A binder for this site on the DUF7768 domain-containing protein from Helicobacter faces a mixed chemical problem. Aliphatic and aromatic side chains, which favor burial, lie beside charged residues and backbone groups that need polar partners once water is displaced. The variants below approach this surface with a 68-residue helical minibinder. All structures and outcomes are computed predictions, not measurements, and real binding may differ.

Target sequence: MIVFVCSPYLAVLQGRRKQKEALKQVYAYARAGSKAVKDMGYTPLSPVLCFRDVFNESIERDRALLGSSYLLRVSQGIMIVNTPYNKYSHGMKKEIELAKQLGLSIYECEYKE

Starting binder sequence: PPFEELSPEEKRAVLRQQAYDFIVVIIGVKYQARDDEDPSPQDRKNYGIAVTKLTIELIETLIKLANV

Co-folded model of the target and the binder:
Amino acid sequence: MIVFVCSPYLAVLQGRRKQKEALKQVYAYARAGSKAVKDMGYTPLSPVLCFRDVFNESIERDRALLGSSYLLRVSQGIMIVNTPYNKYSHGMKKEIELAKQLGLSIYECEYKE
Amino acid sequence: PPFEELSPEEKRAVLRQQAYDFIVVIIGVKYQARDDEDPSPQDRKNYGIAVTKLTIELIETLIKLANV
Repeated sequence: MIVFVCSPYLAVLQGRRKQKEALKQVYAYARAGSKAVKDMGYTPLSPVLCFRDVFNESIERDRALLGSSYLLRVSQGIMIVNTPYNKYSHGMKKEIELAKQLGLSIYECEYKE
Repeated sequence: PPFEELSPEEKRAVLRQQAYDFIVVIIGVKYQARDDEDPSPQDRKNYGIAVTKLTIELIETLIKLANV
């Protein structure tokens, strides 16, 4: 079973002053969600990790959202990483709405410092 | 505006961008698959299925582009 990892990107960058630290946090959330998926015995797909070395998501946000939609269409579940930034993430809201429209199984995990 | 209302040149531009975006996503899945430190046999199969499904979408996009 393939499970999409839903975690914040732009909301974290906008919420922190130091970009290197903000980006480290972005990746930490994505890796925690991916580990939670693997701990369930499922296969993770994280747009944050997938696109890390392919294009700059902070510049090409519309393309990143479109790329996330393509990843959701090949997934059977969504793992929502619970963070303080979720309330401010438009991208996560869109991804969760699309996951519901596609009938994906919905999972949640907590982020531990 | 709806895709059907676009000029042939505008249609080609949309389809080229879509094809490029599928290529980027396919590469992204392959990168995450290589970054997976402990892939199970089922994980390897699932990454392959994801790449295959996205490749089919890319091929369909390219066929549509050729027929504009």

Every replacement is made in the binder. Each variant is built on and compared with the baseline, meaning the best design up to that point, initially the starting sequence.

Replacing Tyr20 with Ala, in the first helix, leaves the ranking about the same, so the baseline stands. The tyrosine ring rests against target Arg63, whereas alanine has no steady partner. That ring contact appears dispensable.

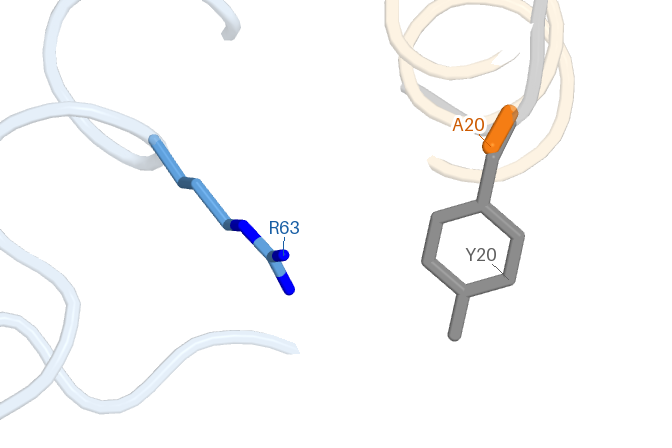
Tyr20 to Ala is shown near target Arg63, with the old side chain in gray, the new one in orange and target residues in blue. Only one of the repeated predictions is pictured each time, with dashes for its possible hydrogen bonds; the discussion ignores those that don't recur across predictions.

Gly28 to Glu is predicted to diminish binding greatly and is dropped. Glycine, in the first helix, only grazes target Cys50, while glutamate presses against Cys50 and Phe51. The added contact probably costs more than it returns, since it puts bulk and charge against a nonpolar surface.

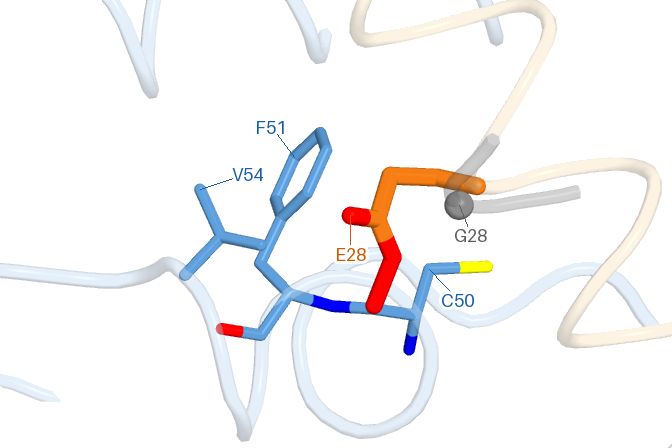
Gly28 to Glu is shown with target Cys50, Phe51 and Val54.

With Asn67 to Lys, the modelled interaction is essentially unchanged and the baseline stays. The position lies near the end of the second helix, where neither side chain holds a contact with the target.

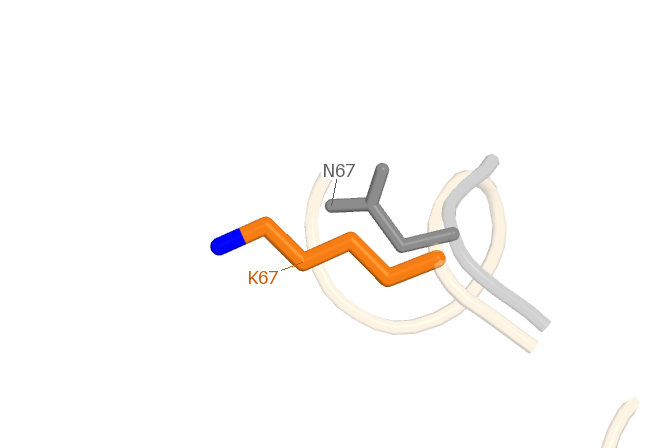
Asn67 to Lys is shown, with no target residue close enough to draw.

A variant combining Gln17 to Glu and Gln18 to Val ranks lower and is set aside. In the first helix, Glu17 turns a faint contact with target Arg63 into a salt bridge, and Val18 gives up a slight touch on target Tyr70. Binder Asp21, Gln32 and Asp35 gain packing contacts, while binder Lys53 loses target Val74. These changes do not readily explain the decline, and neither replacement can be blamed alone.

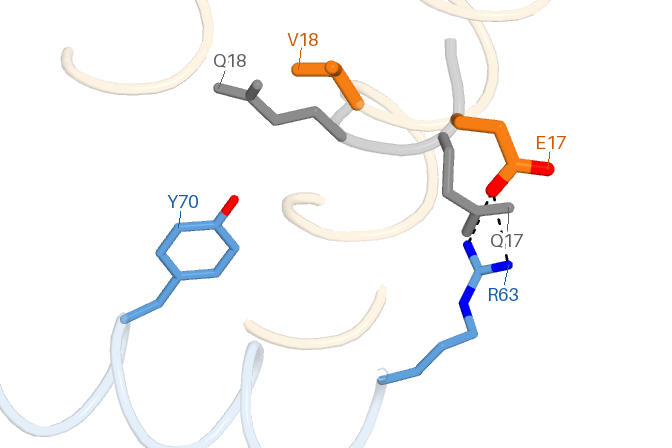
Gln17 to Glu and Gln18 to Val are shown with target Arg63 and Tyr70.

Tyr31 to Phe makes little difference to predicted binding and is not retained. This first-helix tyrosine skims target Cys50 and Val54, and phenylalanine settles more firmly on Val54. The hydroxyl seems to add little in this baseline.

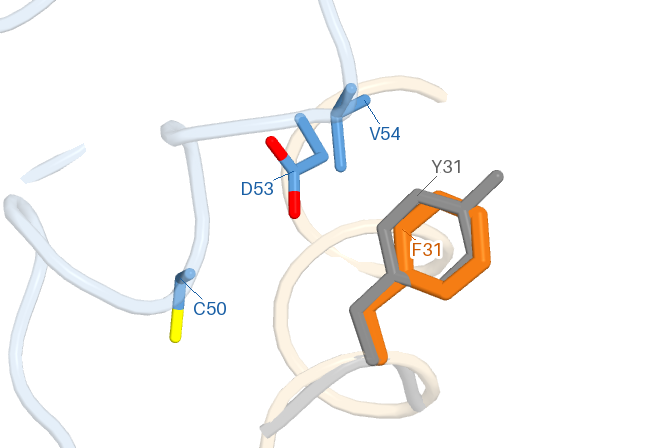
Tyr31 to Phe is shown with target Cys50, Asp53 and Val54.

When Gln32 to Asn is paired with Glu57 to Met, the modelled interaction gets stronger, and both enter the baseline. In the first helix, Gln32 contacts target Leu45, Ser46, Leu49 and Cys50 and hydrogen-bonds to the Ser46 backbone. The shorter asparagine bonds to the backbone of both Pro44 and Ser46 of the target while staying against Leu45 and Cys50. In the second helix, Met57 lightly reaches target Arg73 and Val74, where glutamate has no steady contact. Either the altered hydrogen bonding or the nonpolar methionine could be responsible.

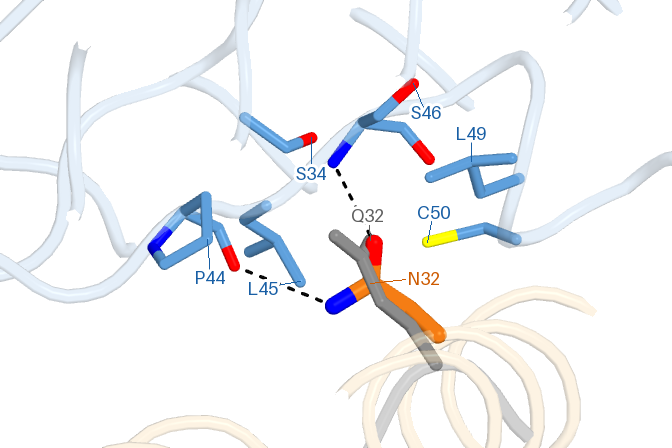
Gln32 to Asn is shown with target Ser34, Pro44, Leu45, Ser46, Leu49 and Cys50.

Val25 to Thr together with Ala50 to Tyr ranks far lower, and neither is kept. Val25, on the first helix, nestles among target Phe51, Gly67, Tyr70 and Leu71, of which the more polar threonine holds only Phe51 and Leu71. On the second helix, Ala50 just reaches target Ile2 and Val74. Tyrosine lies against these and target Leu45 and hydrogen-bonds to target Ser75, but binder Leu54 loses target Tyr70. A hydroxyl in a hydrophobic patch, crowding by the large ring, or both may account for the drop.

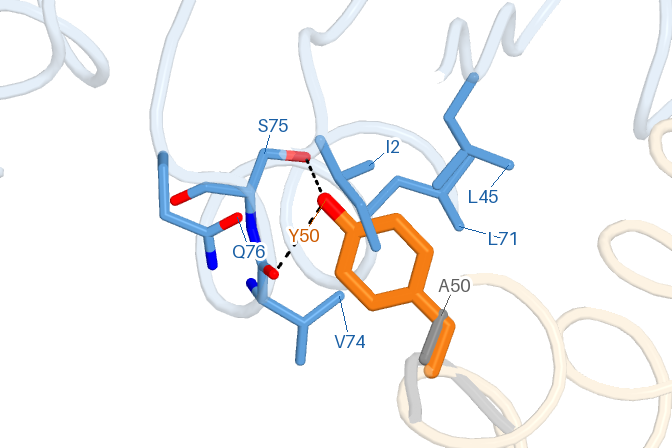
Ala50 to Tyr is shown with target Ile2, Leu45, Leu71, Val74, Ser75 and Gln76.

Pro39 to Ala, in the loop between the helices, is predicted to boost binding and joins the baseline. Both residues only brush target Lys38. Meanwhile, binder Asn32 loses its backbone hydrogen bonds and its contact with target Leu45, and binder Asp35 approaches the like-charged target Asp53. The contacts do not explain the gain, although removing proline's backbone constraint may let the loop sit more comfortably.

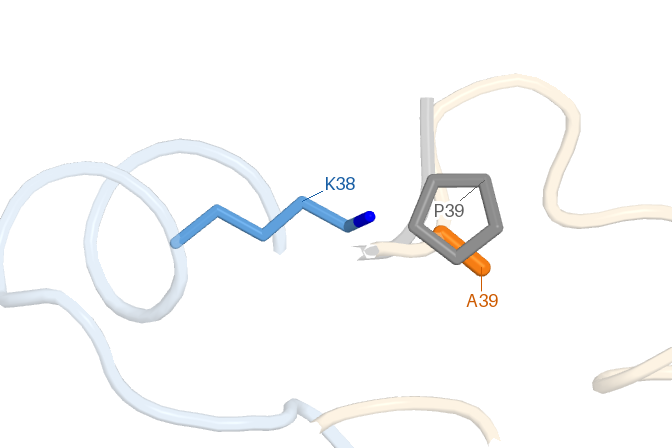
Pro39 to Ala is shown beside target Lys38.

Combining Val29 to Leu with Asn46 to Ile gives a variant that ranks far lower and is discarded. In the baseline, first-helix Val29 rests on target Leu45, and second-helix Asn46 contacts target Ile2 and Thr43, hydrogen-bonding to the latter. The variant cannot be placed reliably on the target, so its contacts are unknown. Extra bulk at position 29 and loss of the amide at position 46 are only possible causes.

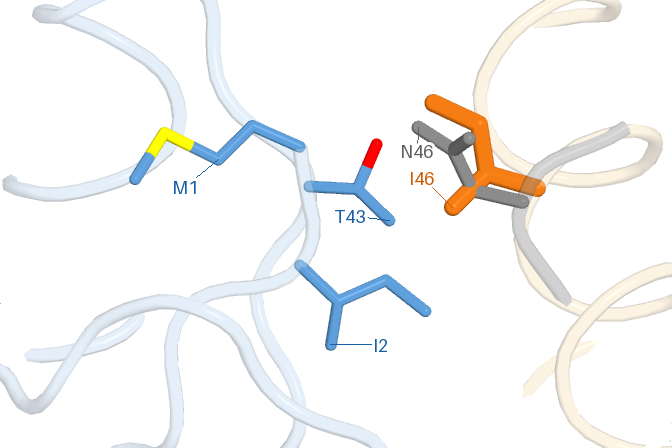
Asn46 to Ile is shown with target Met1, Ile2 and Thr43.

With Val29 to Ala and Ala39 to Gln, the modelled interaction gets much weaker, so the baseline is unchanged. Ala29 only skims target Leu45 and Cys50, and Gln39 has no steady partner. Binder Tyr47 also loses target Leu45, and binder Asp43 loses its salt bridge to target Lys38. Poor results with both a larger and a smaller residue suggest that valine fits position 29 closely, though each variant carries a second replacement.

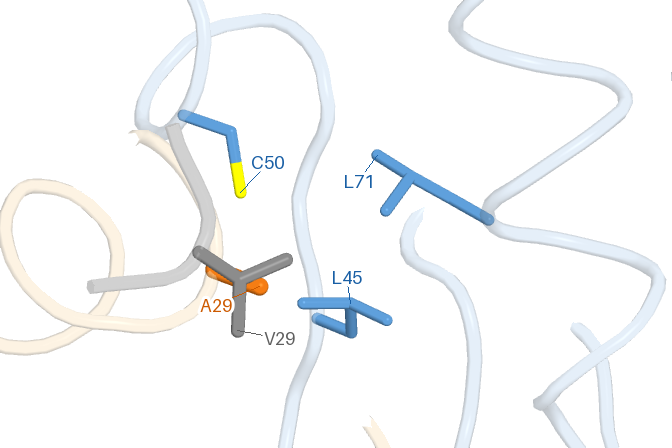
Val29 to Ala is shown with target Leu45, Cys50 and Leu71.

Asp43 to Gly is predicted to diminish binding and is not carried forward. This second-helix aspartate forms a salt bridge with target Lys38 and a hydrogen bond with target Thr43, whereas glycine hardly reaches Thr43. The backbone of binder Asp38 also loses its bond to Lys38. The carboxylate probably organizes this polar cluster, and glycine may loosen the helix as well.

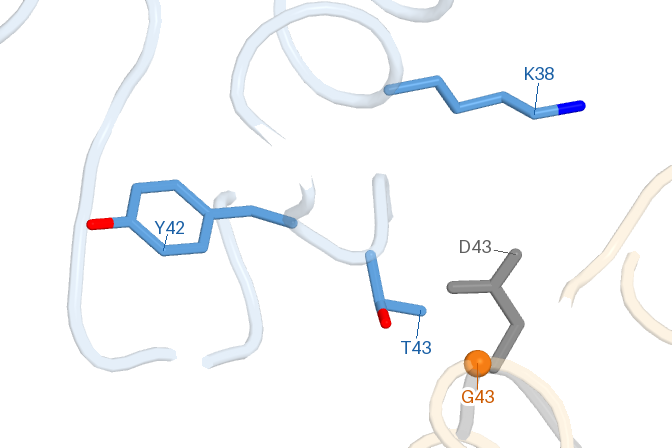
Asp43 to Gly is shown with target Lys38, Tyr42 and Thr43.

Val24 to Ala with Asn32 to Gln ranks higher and becomes the baseline. In the first helix, Ala24 keeps target Phe55 but gives up Val54. Asn32, which by now rests only on target Cys50, gives way to a glutamine that contacts target Leu49 and Cys50 and hydrogen-bonds to the backbone of Pro44 and Ser46. The close approach of binder Asp35 to target Asp53 also disappears. Recovered hydrogen bonds may help, but the opposite exchange at position 32 also belongs to an improved pair, so neither amide is shown to be superior.

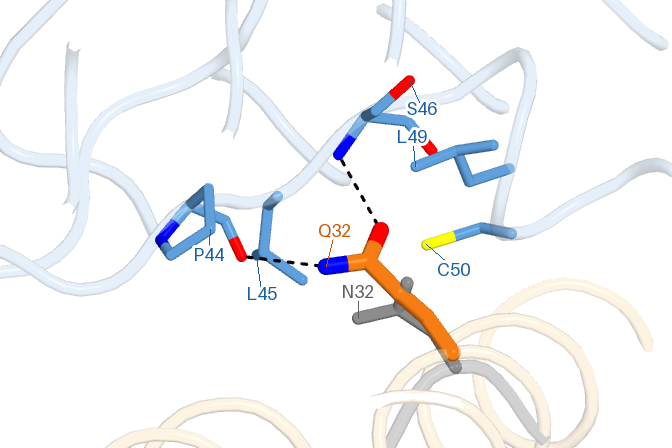
Asn32 to Gln is shown with target Pro44, Leu45, Ser46, Leu49 and Cys50.

Phe22 to Leu plus Gln42 to Lys leaves predicted binding much as it is, and the baseline holds. Leucine, like phenylalanine, meets target Tyr70 from the first helix. On the second, Gln42 grazes target Thr43, and lysine adds only glancing contacts with target Met1 and Gly41, consistent with a peripheral position.

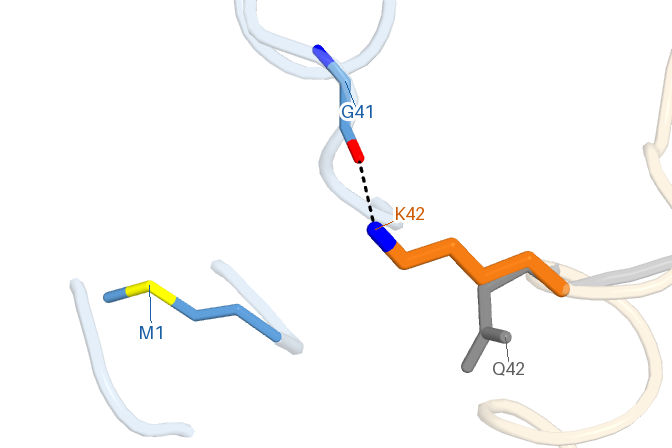
Gln42 to Lys is shown with target Met1 and Gly41.

A variant carrying Gln18 to Glu and Tyr20 to Ala ranks about level with the baseline and does not displace it. Before and after, position 18 makes only marginal contact with target Tyr70, as does position 20 with target Arg63. Neither appears to bear much of the interface.

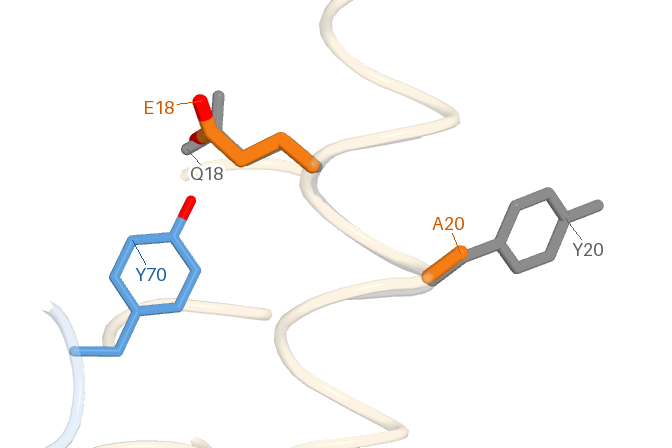
Gln18 to Glu and Tyr20 to Ala are shown with target Tyr70.

Tyr31 to Phe combined with Asp35 to Pro is predicted to diminish binding sharply and is rejected. Tyr31 now lies against target Asp53 and Val54, and Asp35, at the end of the first helix, forms a salt bridge with target Arg52. Neither new residue keeps a steady contact. The binder shifts, and its Val25 loses target Gly67 and Tyr70. Proline is the likelier cause, since it removes the charge and can distort a helix, while Phe31 alone is neutral, albeit in an earlier baseline.

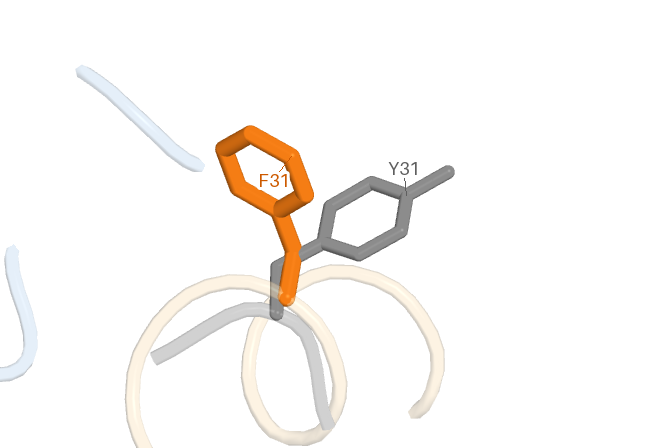
Tyr31 to Phe is shown with the old binder laid onto the new pose and no target residue close enough to draw.

On replacing Tyr47 with Glu, the modelled interaction gets weaker, so tyrosine stays. Its ring extends from the second helix over target Thr43 and Leu45, whereas glutamate scarcely reaches Thr43. Binder Val25 also loses target Tyr70. A smaller, charged side chain seems a poor cover for this partly nonpolar strand.

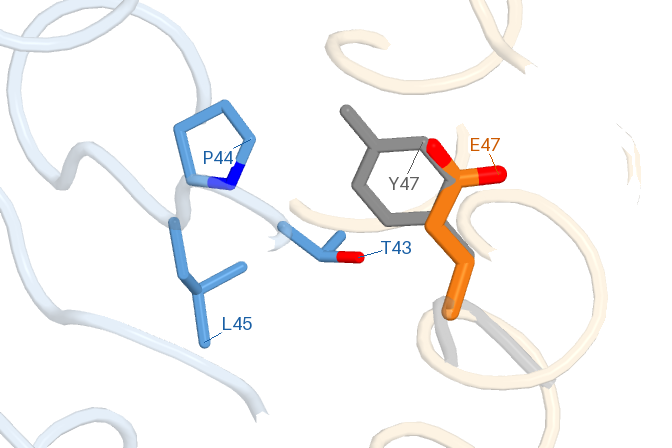
Tyr47 to Glu is shown with target Thr43, Pro44 and Leu45.

Arg12 to Lys with Phe22 to Leu has no appreciable effect on the ranking and is not adopted. Neither basic residue at position 12, in the first helix, engages the target. Leu22 again preserves the contact with target Tyr70, suggesting that an aromatic ring is not required there.

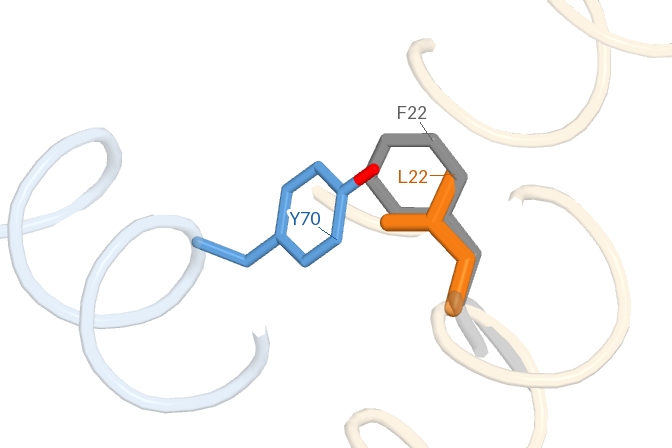
Phe22 to Leu is shown beside target Tyr70.

The best design overall carries Val24 to Ala, Pro39 to Ala and Glu57 to Met, with position 32 back at glutamine. It ranks far higher than the start, and its interface is predicted with confidence.

Final binder sequence: PPFEELSPEEKRAVLRQQAYDFIAVIIGVKYQARDDEDASPQDRKNYGIAVTKLTIMLIETLIKLANV

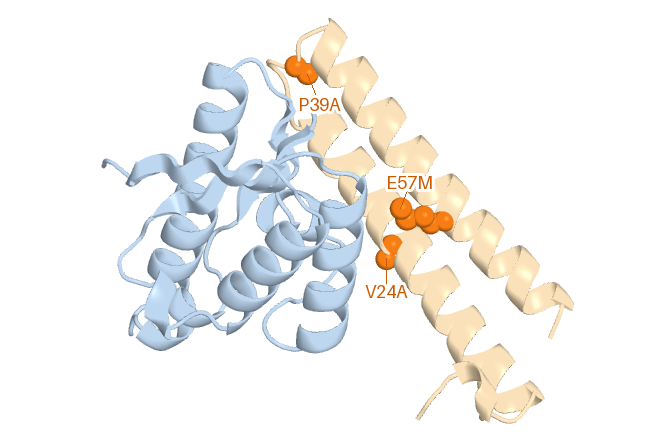
The whole final complex is shown with the target in pale blue, the binder in pale orange and side chains that differ from the start as orange spheres.

The predictions favor a binder with a closely fitted nonpolar center. Binder Val25 sits among target Phe51, Gly67, Tyr70 and Leu71, binder Val29 and Tyr47 cover target Leu45, and binder Leu54 meets target Tyr70 and Val74. Either Phe or Leu serves at position 22. The best design has small residues at positions 24, 28 and 50, and alanine is preferred to proline at loop position 39.

Around that center, the predictions favor matched polar partners: an amide at binder position 32 for the target backbone at Pro44 and Ser46, binder Asp43 and Asn46 for target Thr43, and acidic residues at binder positions 21, 35 and 43 for target Arg63, Arg52 and Lys38, respectively. They disfavor glutamate at position 28 or 47 and glycine at 43. Paired replacements argue, less conclusively, against a polar residue at 25, a change of size at 29, proline at 35, a nonpolar residue at 46 and a large ring at 50.